# Side-chain replacements in an antibody Fv directed at a PDZ domain-containing protein

Target, a PDZ domain-containing protein from Alphaproteobacteria (residues unprefixed): MAPPGGAPAPVSAAAPAAAAPTGPVVDPKRLMAQASLRPRMDGLRIKGFTLAARGDGAALRAAGLQSGDVILAVNGAELNSLQGLSQLSGELSGSSAAEIRFERNGQVQTTTIRTGP

Starting Fv (heavy chain H: and light chain L:, each numbered sequentially): VH: EVQLVESGGGLVQPGGSLRLSCAASGFTVSNYAMTWVRQAPGKGLEWIGYIDTDGGSTYYASWAKSRSTISRDTSKNTVYLQMGSLRAEDMAVYYCARFWEFDPHLIYAWGQGTTVTVSS VL: AIRMTQSPSSFSASTGDRVTITCQASESIGIYLSWYQQKPGKAPKLLIYYTSLLQSGVPSRFSGSGSGTDFTLTISSLQPEDFATYYCAQGSSSSSDPVVFGGGTKVEIK

Here is the predicted structure of the unmutated complex.
Amino acid sequence: MAPPGGAPAPVSAAAPAAAAPTGPVVDPKRLMAQASLRPRMDGLRIKGFTLAARGDGAALRAAGLQSGDVILAVNGAELNSLQGLSQLSGELSGSSAAEIRFERNGQVQTTTIRTGP
Amino acid sequence: EVQLVESGGGLVQPGGSLRLSCAASGFTVSNYAMTWVRQAPGKGLEWIGYIDTDGGSTYYASWAKSRSTISRDTSKNTVYLQMGSLRAEDMAVYYCARFWEFDPHLIYAWGQGTTVTVSS
Amino acid sequence: AIRMTQSPSSFSASTGDRVTITCQASESIGIYLSWYQQKPGKAPKLLIYYTSLLQSGVPSRFSGSGSGTDFTLTISSLQPEDFATYYCAQGSSSSSDPVVFGGGTKVEIK
């Protein structure tokens, strides 16, 4: 056995506290007005909703979203039914921030948007 | 409840114009894509155009583009269709309709329609 | 532009019959097809969206199926209130027009 000259376990550092969301405040009404959501299907099941920009798309870009993104969840609530769409407006309006999980180019990503101070 | 009430139909002469109104209640028109569809006597449904949500971008069928204007007045919660250079084939019932909130390809609610008659 | 062809254009049927109406798109529209019902002198109303999902208040005797270019509306047991004209409409993102209607299918009393 080679002596331990390899990388010993580093001293553990405390993980930094999660930072508050940063970036521009996004008006949830404008965000919803600038988005269309159409089901993406996996067989007979809805697996998210494909986003397309409406209007100039400025609120979508401010939220870090773009046409072609597949919205999978808002604040951990999966979007797998048309009934779940009614919850989207409430989630975006009911807090100062919302976490959006989405798929872009086959990769699952997350953005946190500010909806209030 | 959602209601759409069209008005402004009636008799027009060839070469004239129409100006139709669609008064909405139960929702705010600027939050939805709003569309016009027509139906000639005994014929099928024909899409004319729509006005999108916030910002009010407009889109038209190719046959309607050169002579049609769709607009809205959010203070009156009303959508308008103006069409010029009318011909006999423009005789129809004109419907105002609202797309579904999340999809401007899916018509969810229809008005009663208003009839435009073009004299020969 | 995407063209929608409905068949038949009309037919006669009796109460209790199983009715099948077809709609064909000139190119693939995925699942983005809706069905509308129109009774004489009335505005159309939404019946089915995204090929197979029933609008609220639509009886379960109505069903939709298909994908791509070929779609079907089925009424399993025709009722007196079902005599109407039925329109399909495509809503594909690839279409230049957001809505293109089929020519309609009139279901008449035999």

All structures and binding effects described here were computed, not measured.

## 1. L:Y49W + L:Y50Q

The predicted effect of L:Y49W + L:Y50Q on binding was strongly negative. Both tyrosines had rested against the target's L82, and L:Y50 also against P39. The variant had no reliable bound pose, so neither replacement could be singled out. The starting design remained the running best.

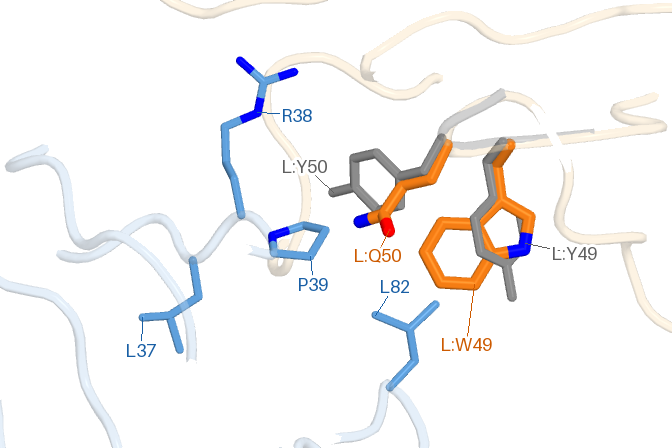
L:Y49W + L:Y50Q overlaid on the earlier pose near L37, R38, P39 and L82, with old side chains gray, new ones orange and target residues blue. Throughout, dashed lines are the polar contacts of just the one model drawn; the text counts only contacts that most of the models share.

## 2. H:D54I + H:P104A

The likely effect of H:D54I + H:P104A was weaker predicted binding. In CDR-H2, isoleucine lay against K29 and A33, where aspartate had only grazed A33. In CDR-H3, alanine lost proline's packing on R54. That loss, or a more flexible loop, may have outweighed the gain.

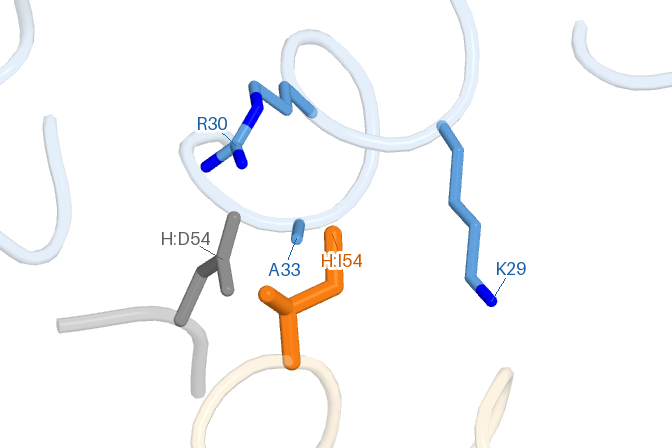
H:D54I beside target K29, R30 and A33.

## 3. H:T53P + L:Y32T

Once H:T53P + L:Y32T was made, the binder was predicted to grip more loosely than the running best. Proline still touched A33 but, lacking a donor, lost threonine's hydrogen bond to its backbone. In CDR-L1, the short L:T32 scarcely reached R38, which tyrosine had packed against. Either loss could have mattered.

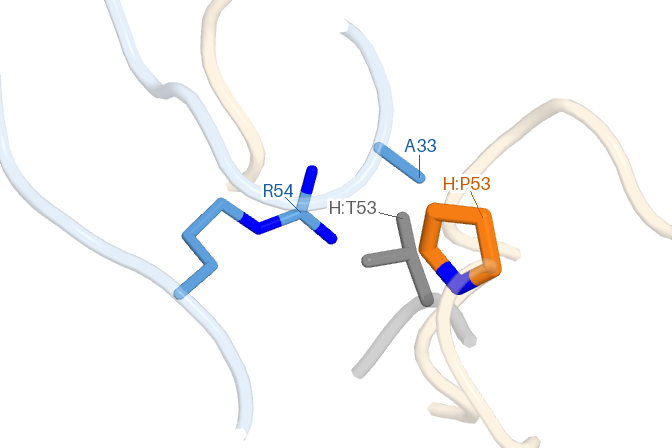
H:T53P beside target A33 and R54.

## 4. H:W100P + L:Y50F

The computed effect of H:W100P + L:Y50F on binding was about neutral. Proline retained tryptophan's contact with L82, while phenylalanine kept P39 and exchanged L82 for I46. The pose shifted, bringing H:E101 against S86 and S89 but costing contacts with R38 and R54. These changes apparently balanced, and the pair was not kept.

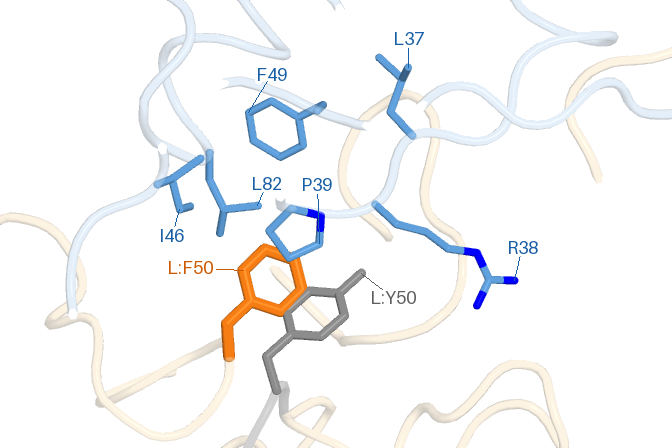
L:Y50F among target P39, I46, F49 and L82.

## 5. L:I31R + L:S93H

The likely effect of L:I31R + L:S93H was little change in predicted binding. L:I31 had only brushed P39 and M41, and L:S93 had hydrogen-bonded to R38. Neither new residue made a lasting contact. In a shifted pose, the heavy chain gained contacts with K29 and R30, perhaps compensating. The starting design remained the running best.

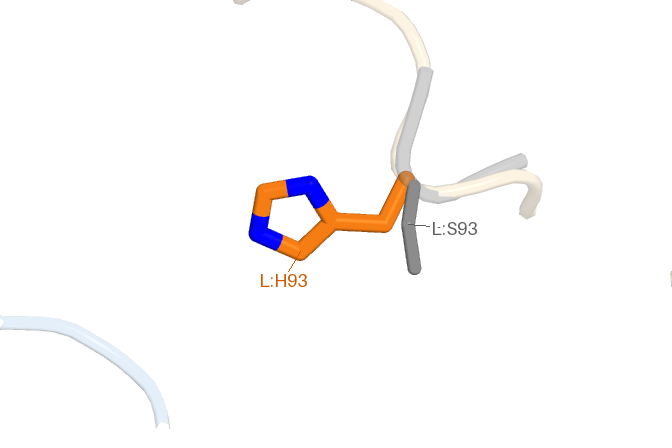
L:S93H, with the old binder overlaid on the new pose and no target residue near enough to draw.

## 6. H:V29F + H:E101P

With H:V29F + H:E101P in place, the binder was predicted to grip more tightly than the running best. H:E101 had hydrogen-bonded to R54 through its backbone, whereas proline nestled against the helical residues L85, S86 and S89. Its compact, rigid ring plausibly suited that surface.

Neither residue at H:29 held a steady target contact, but nearby H:S30 gained K29, and H:N31 gained M32 and S93. Phenylalanine may therefore have helped indirectly by shaping CDR-H1. Both replacements were carried forward.

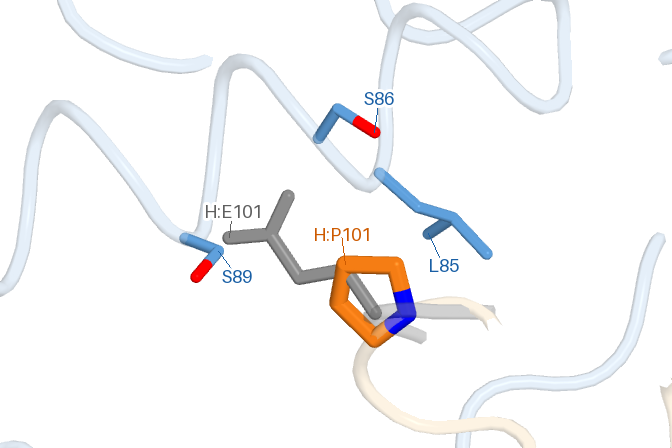
H:E101P beside target L85, S86 and S89, with the old binder overlaid on the new pose.

## 7. H:P101N + L:S93R

The predicted effect of H:P101N + L:S93R on binding was strongly negative. Asparagine only skimmed the helix that proline had packed against. L:R93 gained a hydrogen bond to S36 and contact with R38, which serine no longer reached, but this brought positive charges together. Lost packing and repulsion were both plausible causes.

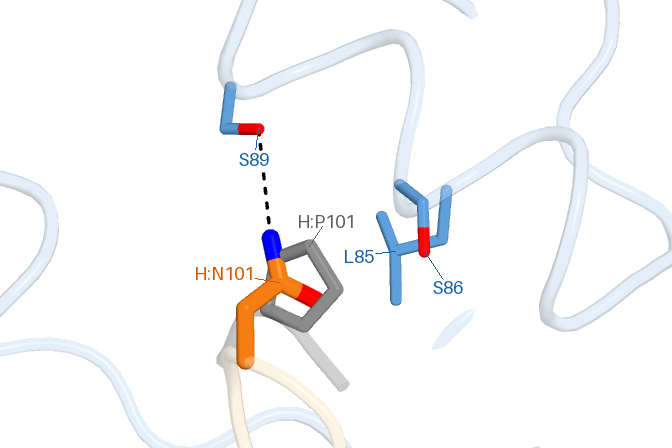
H:P101N beside target L85, S86 and S89.

## 8. H:D52Y + H:W100Y

The likely effect of H:D52Y + H:W100Y was stronger predicted binding. H:D52 had touched A33 and formed a salt bridge with R54. Tyrosine packed against both and hydrogen-bonded to R54 and the A33 backbone, so its ring and hydroxyl may have more than repaid the lost charge pair. H:Y100 preserved tryptophan's contact with L82. This variant became the running best.

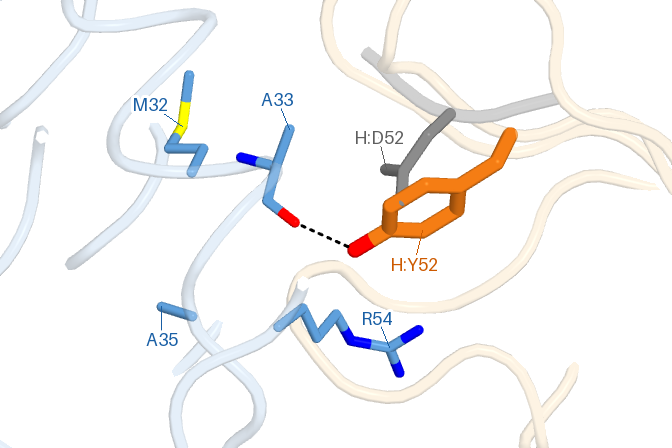
H:D52Y among target M32, A33, A35 and R54.

## 9. H:Y52R + L:S52V

Once H:Y52R + L:S52V was made, the binder was expected to hold the target more tightly than the running best. Arginine kept the hydrogen bond to the A33 backbone but gave up tyrosine's packing and placed a like charge near R54. In CDR-L2, valine packed against L44, which serine had hardly reached.

Elsewhere, H:P104 gained L85, while H:D103 lost its salt bridge with R38. The new hydrophobic contacts offered a readier explanation than the arginine, although neither replacement was tested alone. Both were carried forward.

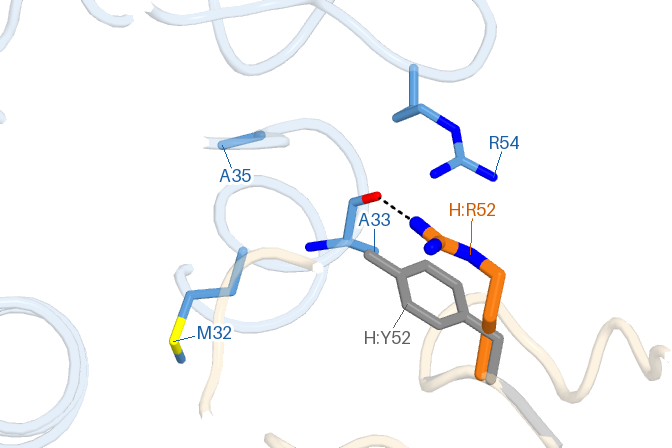
H:Y52R among target M32, A33, A35 and R54.

## 10. H:L106E + L:V52I

The modelled effect of H:L106E + L:V52I on binding was roughly neutral. Glutamate lay against L82 as leucine had, presumably through its methylene groups. Isoleucine, like valine, met L44, and its extra carbon brought no evident benefit. The running best was unchanged.

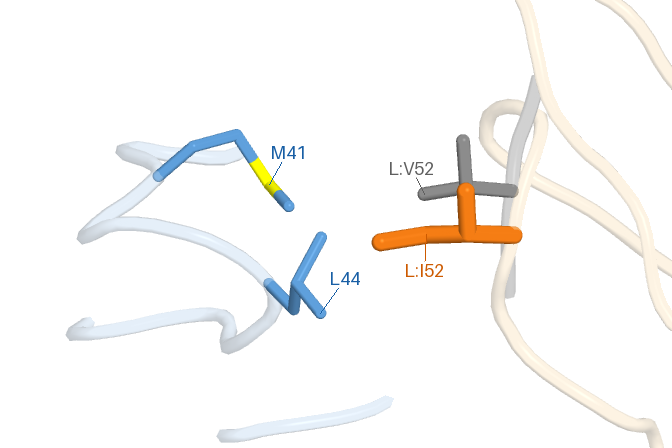
L:V52I beside target M41 and L44.

## 11. H:P104F + L:Q55I

The likely effect of H:P104F + L:Q55I was much weaker predicted binding. Proline had packed on L85, whereas phenylalanine merely brushed M32 and A35. Its neighbours suffered too: H:F102 lost L85, and H:D103 lost S36 and its salt bridge with R54. L:55 remained marginal to L82 with either side chain, which suggested that disruption of CDR-H3 was the main cause.

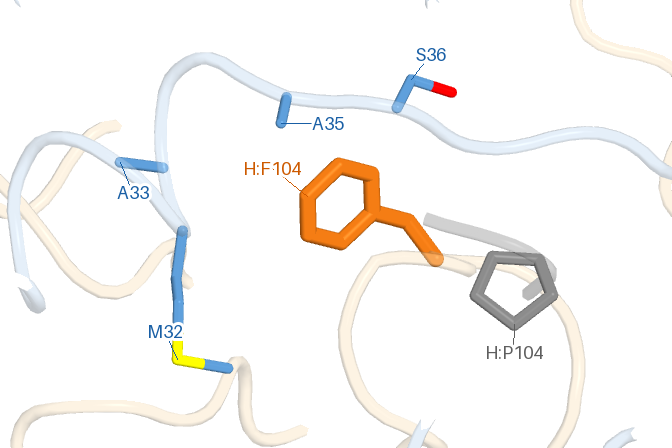
H:P104F near target M32, A33, A35 and S36, with the old binder overlaid on the new pose.

## 12. H:P101A + H:D103P

After H:P101A + H:D103P, the predicted grip was far looser than that of the running best, and no dependable pose emerged. H:P101 had packed against L85, S86 and S89. H:D103 had touched S36, paired with R54 and hydrogen-bonded to R38 through its backbone. Removing the charge while changing the backbone's freedom on both sides of H:F102 may have distorted the loop.

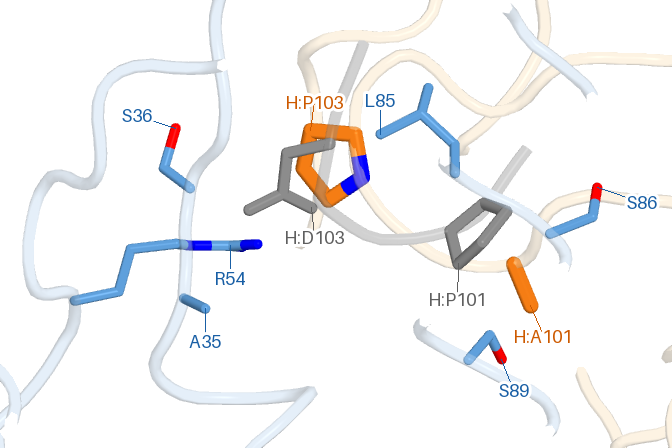
H:P101A + H:D103P near target S36, R54, L85, S86 and S89.

## 13. H:N31S + H:F102I

The predicted effect of H:N31S + H:F102I on binding was strongly negative. H:F102 had filled a largely hydrophobic site formed by M32, A35, L37, L85, L88, S89 and L92, with a backbone-to-backbone hydrogen bond to L37. Isoleucine reached only A35, L37 and L88 and lost that bond, suggesting that hydrophobicity alone could not replace the ring's size and shape. Serine also loosened the H:31 contact with M32.

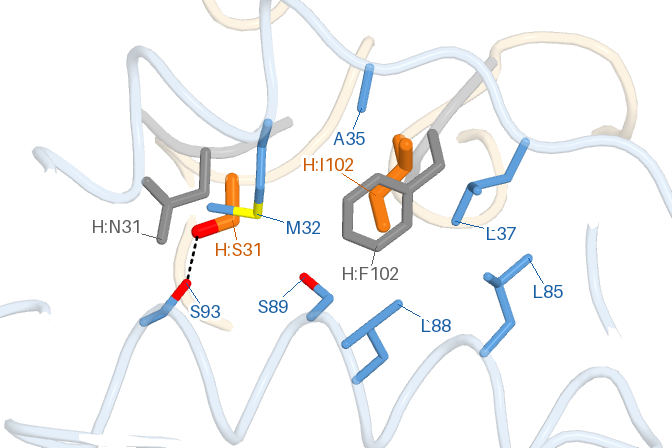
H:N31S + H:F102I among target M32, A35, L37, L85, L88 and S89.

## 14. H:R52W + L:Y49L

The likely effect of H:R52W + L:Y49L was a drop in predicted binding. Tryptophan kept a hydrogen bond to the A33 backbone and packed on R54 without arginine's like charge. At the framework position L:49, however, leucine touched L82 but lost tyrosine's hydrogen bond to its backbone. That loss, or the accompanying rearrangement of CDR-H1 contacts, may have dominated.

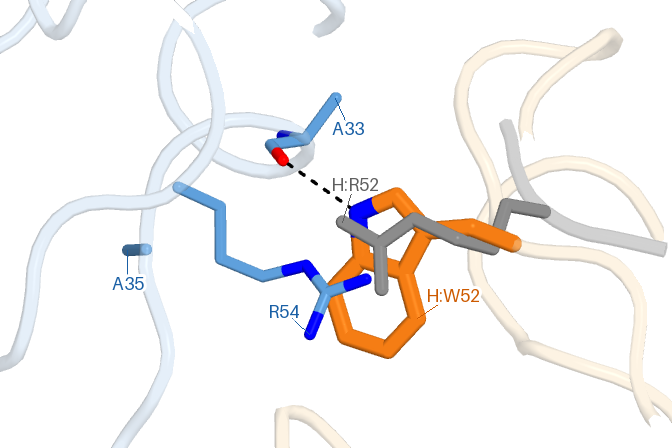
H:R52W beside target A33, A35 and R54.

## 15. H:T28N + L:Y32F

Once H:T28N + L:Y32F was made, the binder was predicted to hold the target more loosely than the running best. H:28 only grazed target S93 before and after, and phenylalanine packed on R38 and P39 just as tyrosine had. The contacts did not explain the decline.

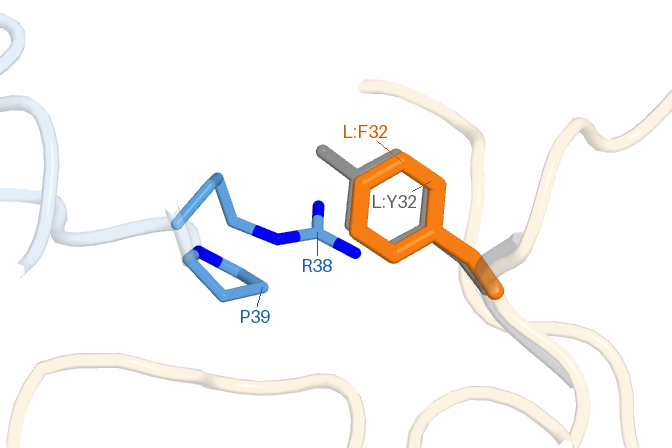
L:Y32F beside target R38 and P39.

## The resulting design

Variant 9 was the best overall, with a confidently modelled interface and far stronger predicted binding than the start. It carried H:V29F + H:D52R + H:W100Y + H:E101P + L:S52V.

Final Fv: VH: EVQLVESGGGLVQPGGSLRLSCAASGFTFSNYAMTWVRQAPGKGLEWIGYIRTDGGSTYYASWAKSRSTISRDTSKNTVYLQMGSLRAEDMAVYYCARFYPFDPHLIYAWGQGTTVTVSS VL: AIRMTQSPSSFSASTGDRVTITCQASESIGIYLSWYQQKPGKAPKLLIYYTVLLQSGVPSRFSGSGSGTDFTLTISSLQPEDFATYYCAQGSSSSSDPVVFGGGTKVEIK

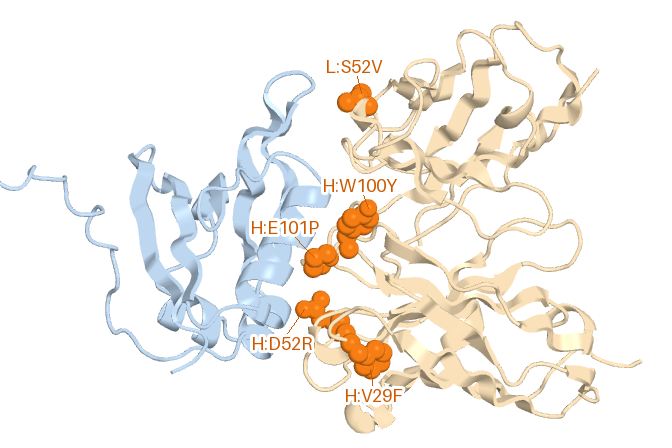
The final complex, with the target pale blue, the binder pale orange and side chains that differ from the start as orange spheres.

## What the predictions favored

Because replacements came in pairs, preferences at single positions were inferences. CDR-H3 carried the core of the interface. The predictions favored phenylalanine at H:102 in the hydrophobic site around L37, prolines at H:101 and H:104 against the L85 helix, and aspartate at H:103 near R54. H:100 and H:106 tolerated varied side chains against L82.

Around this core, they favored tyrosines at L:32 against R38 and P39 and at L:49 against L82, an aromatic ring at L:50, and a branched hydrophobic residue at L:52 against L44. At H:52, both improvements came with residues that hydrogen-bonded to the A33 backbone, although that bond alone did not ensure a gain.

The changes to avoid were those that accompanied weaker predicted binding: shrinking H:F102, replacing the CDR-H3 prolines, putting proline at H:53 or H:103, replacing L:Y32 or L:Y49, and placing arginine at L:93 beside the target's R38.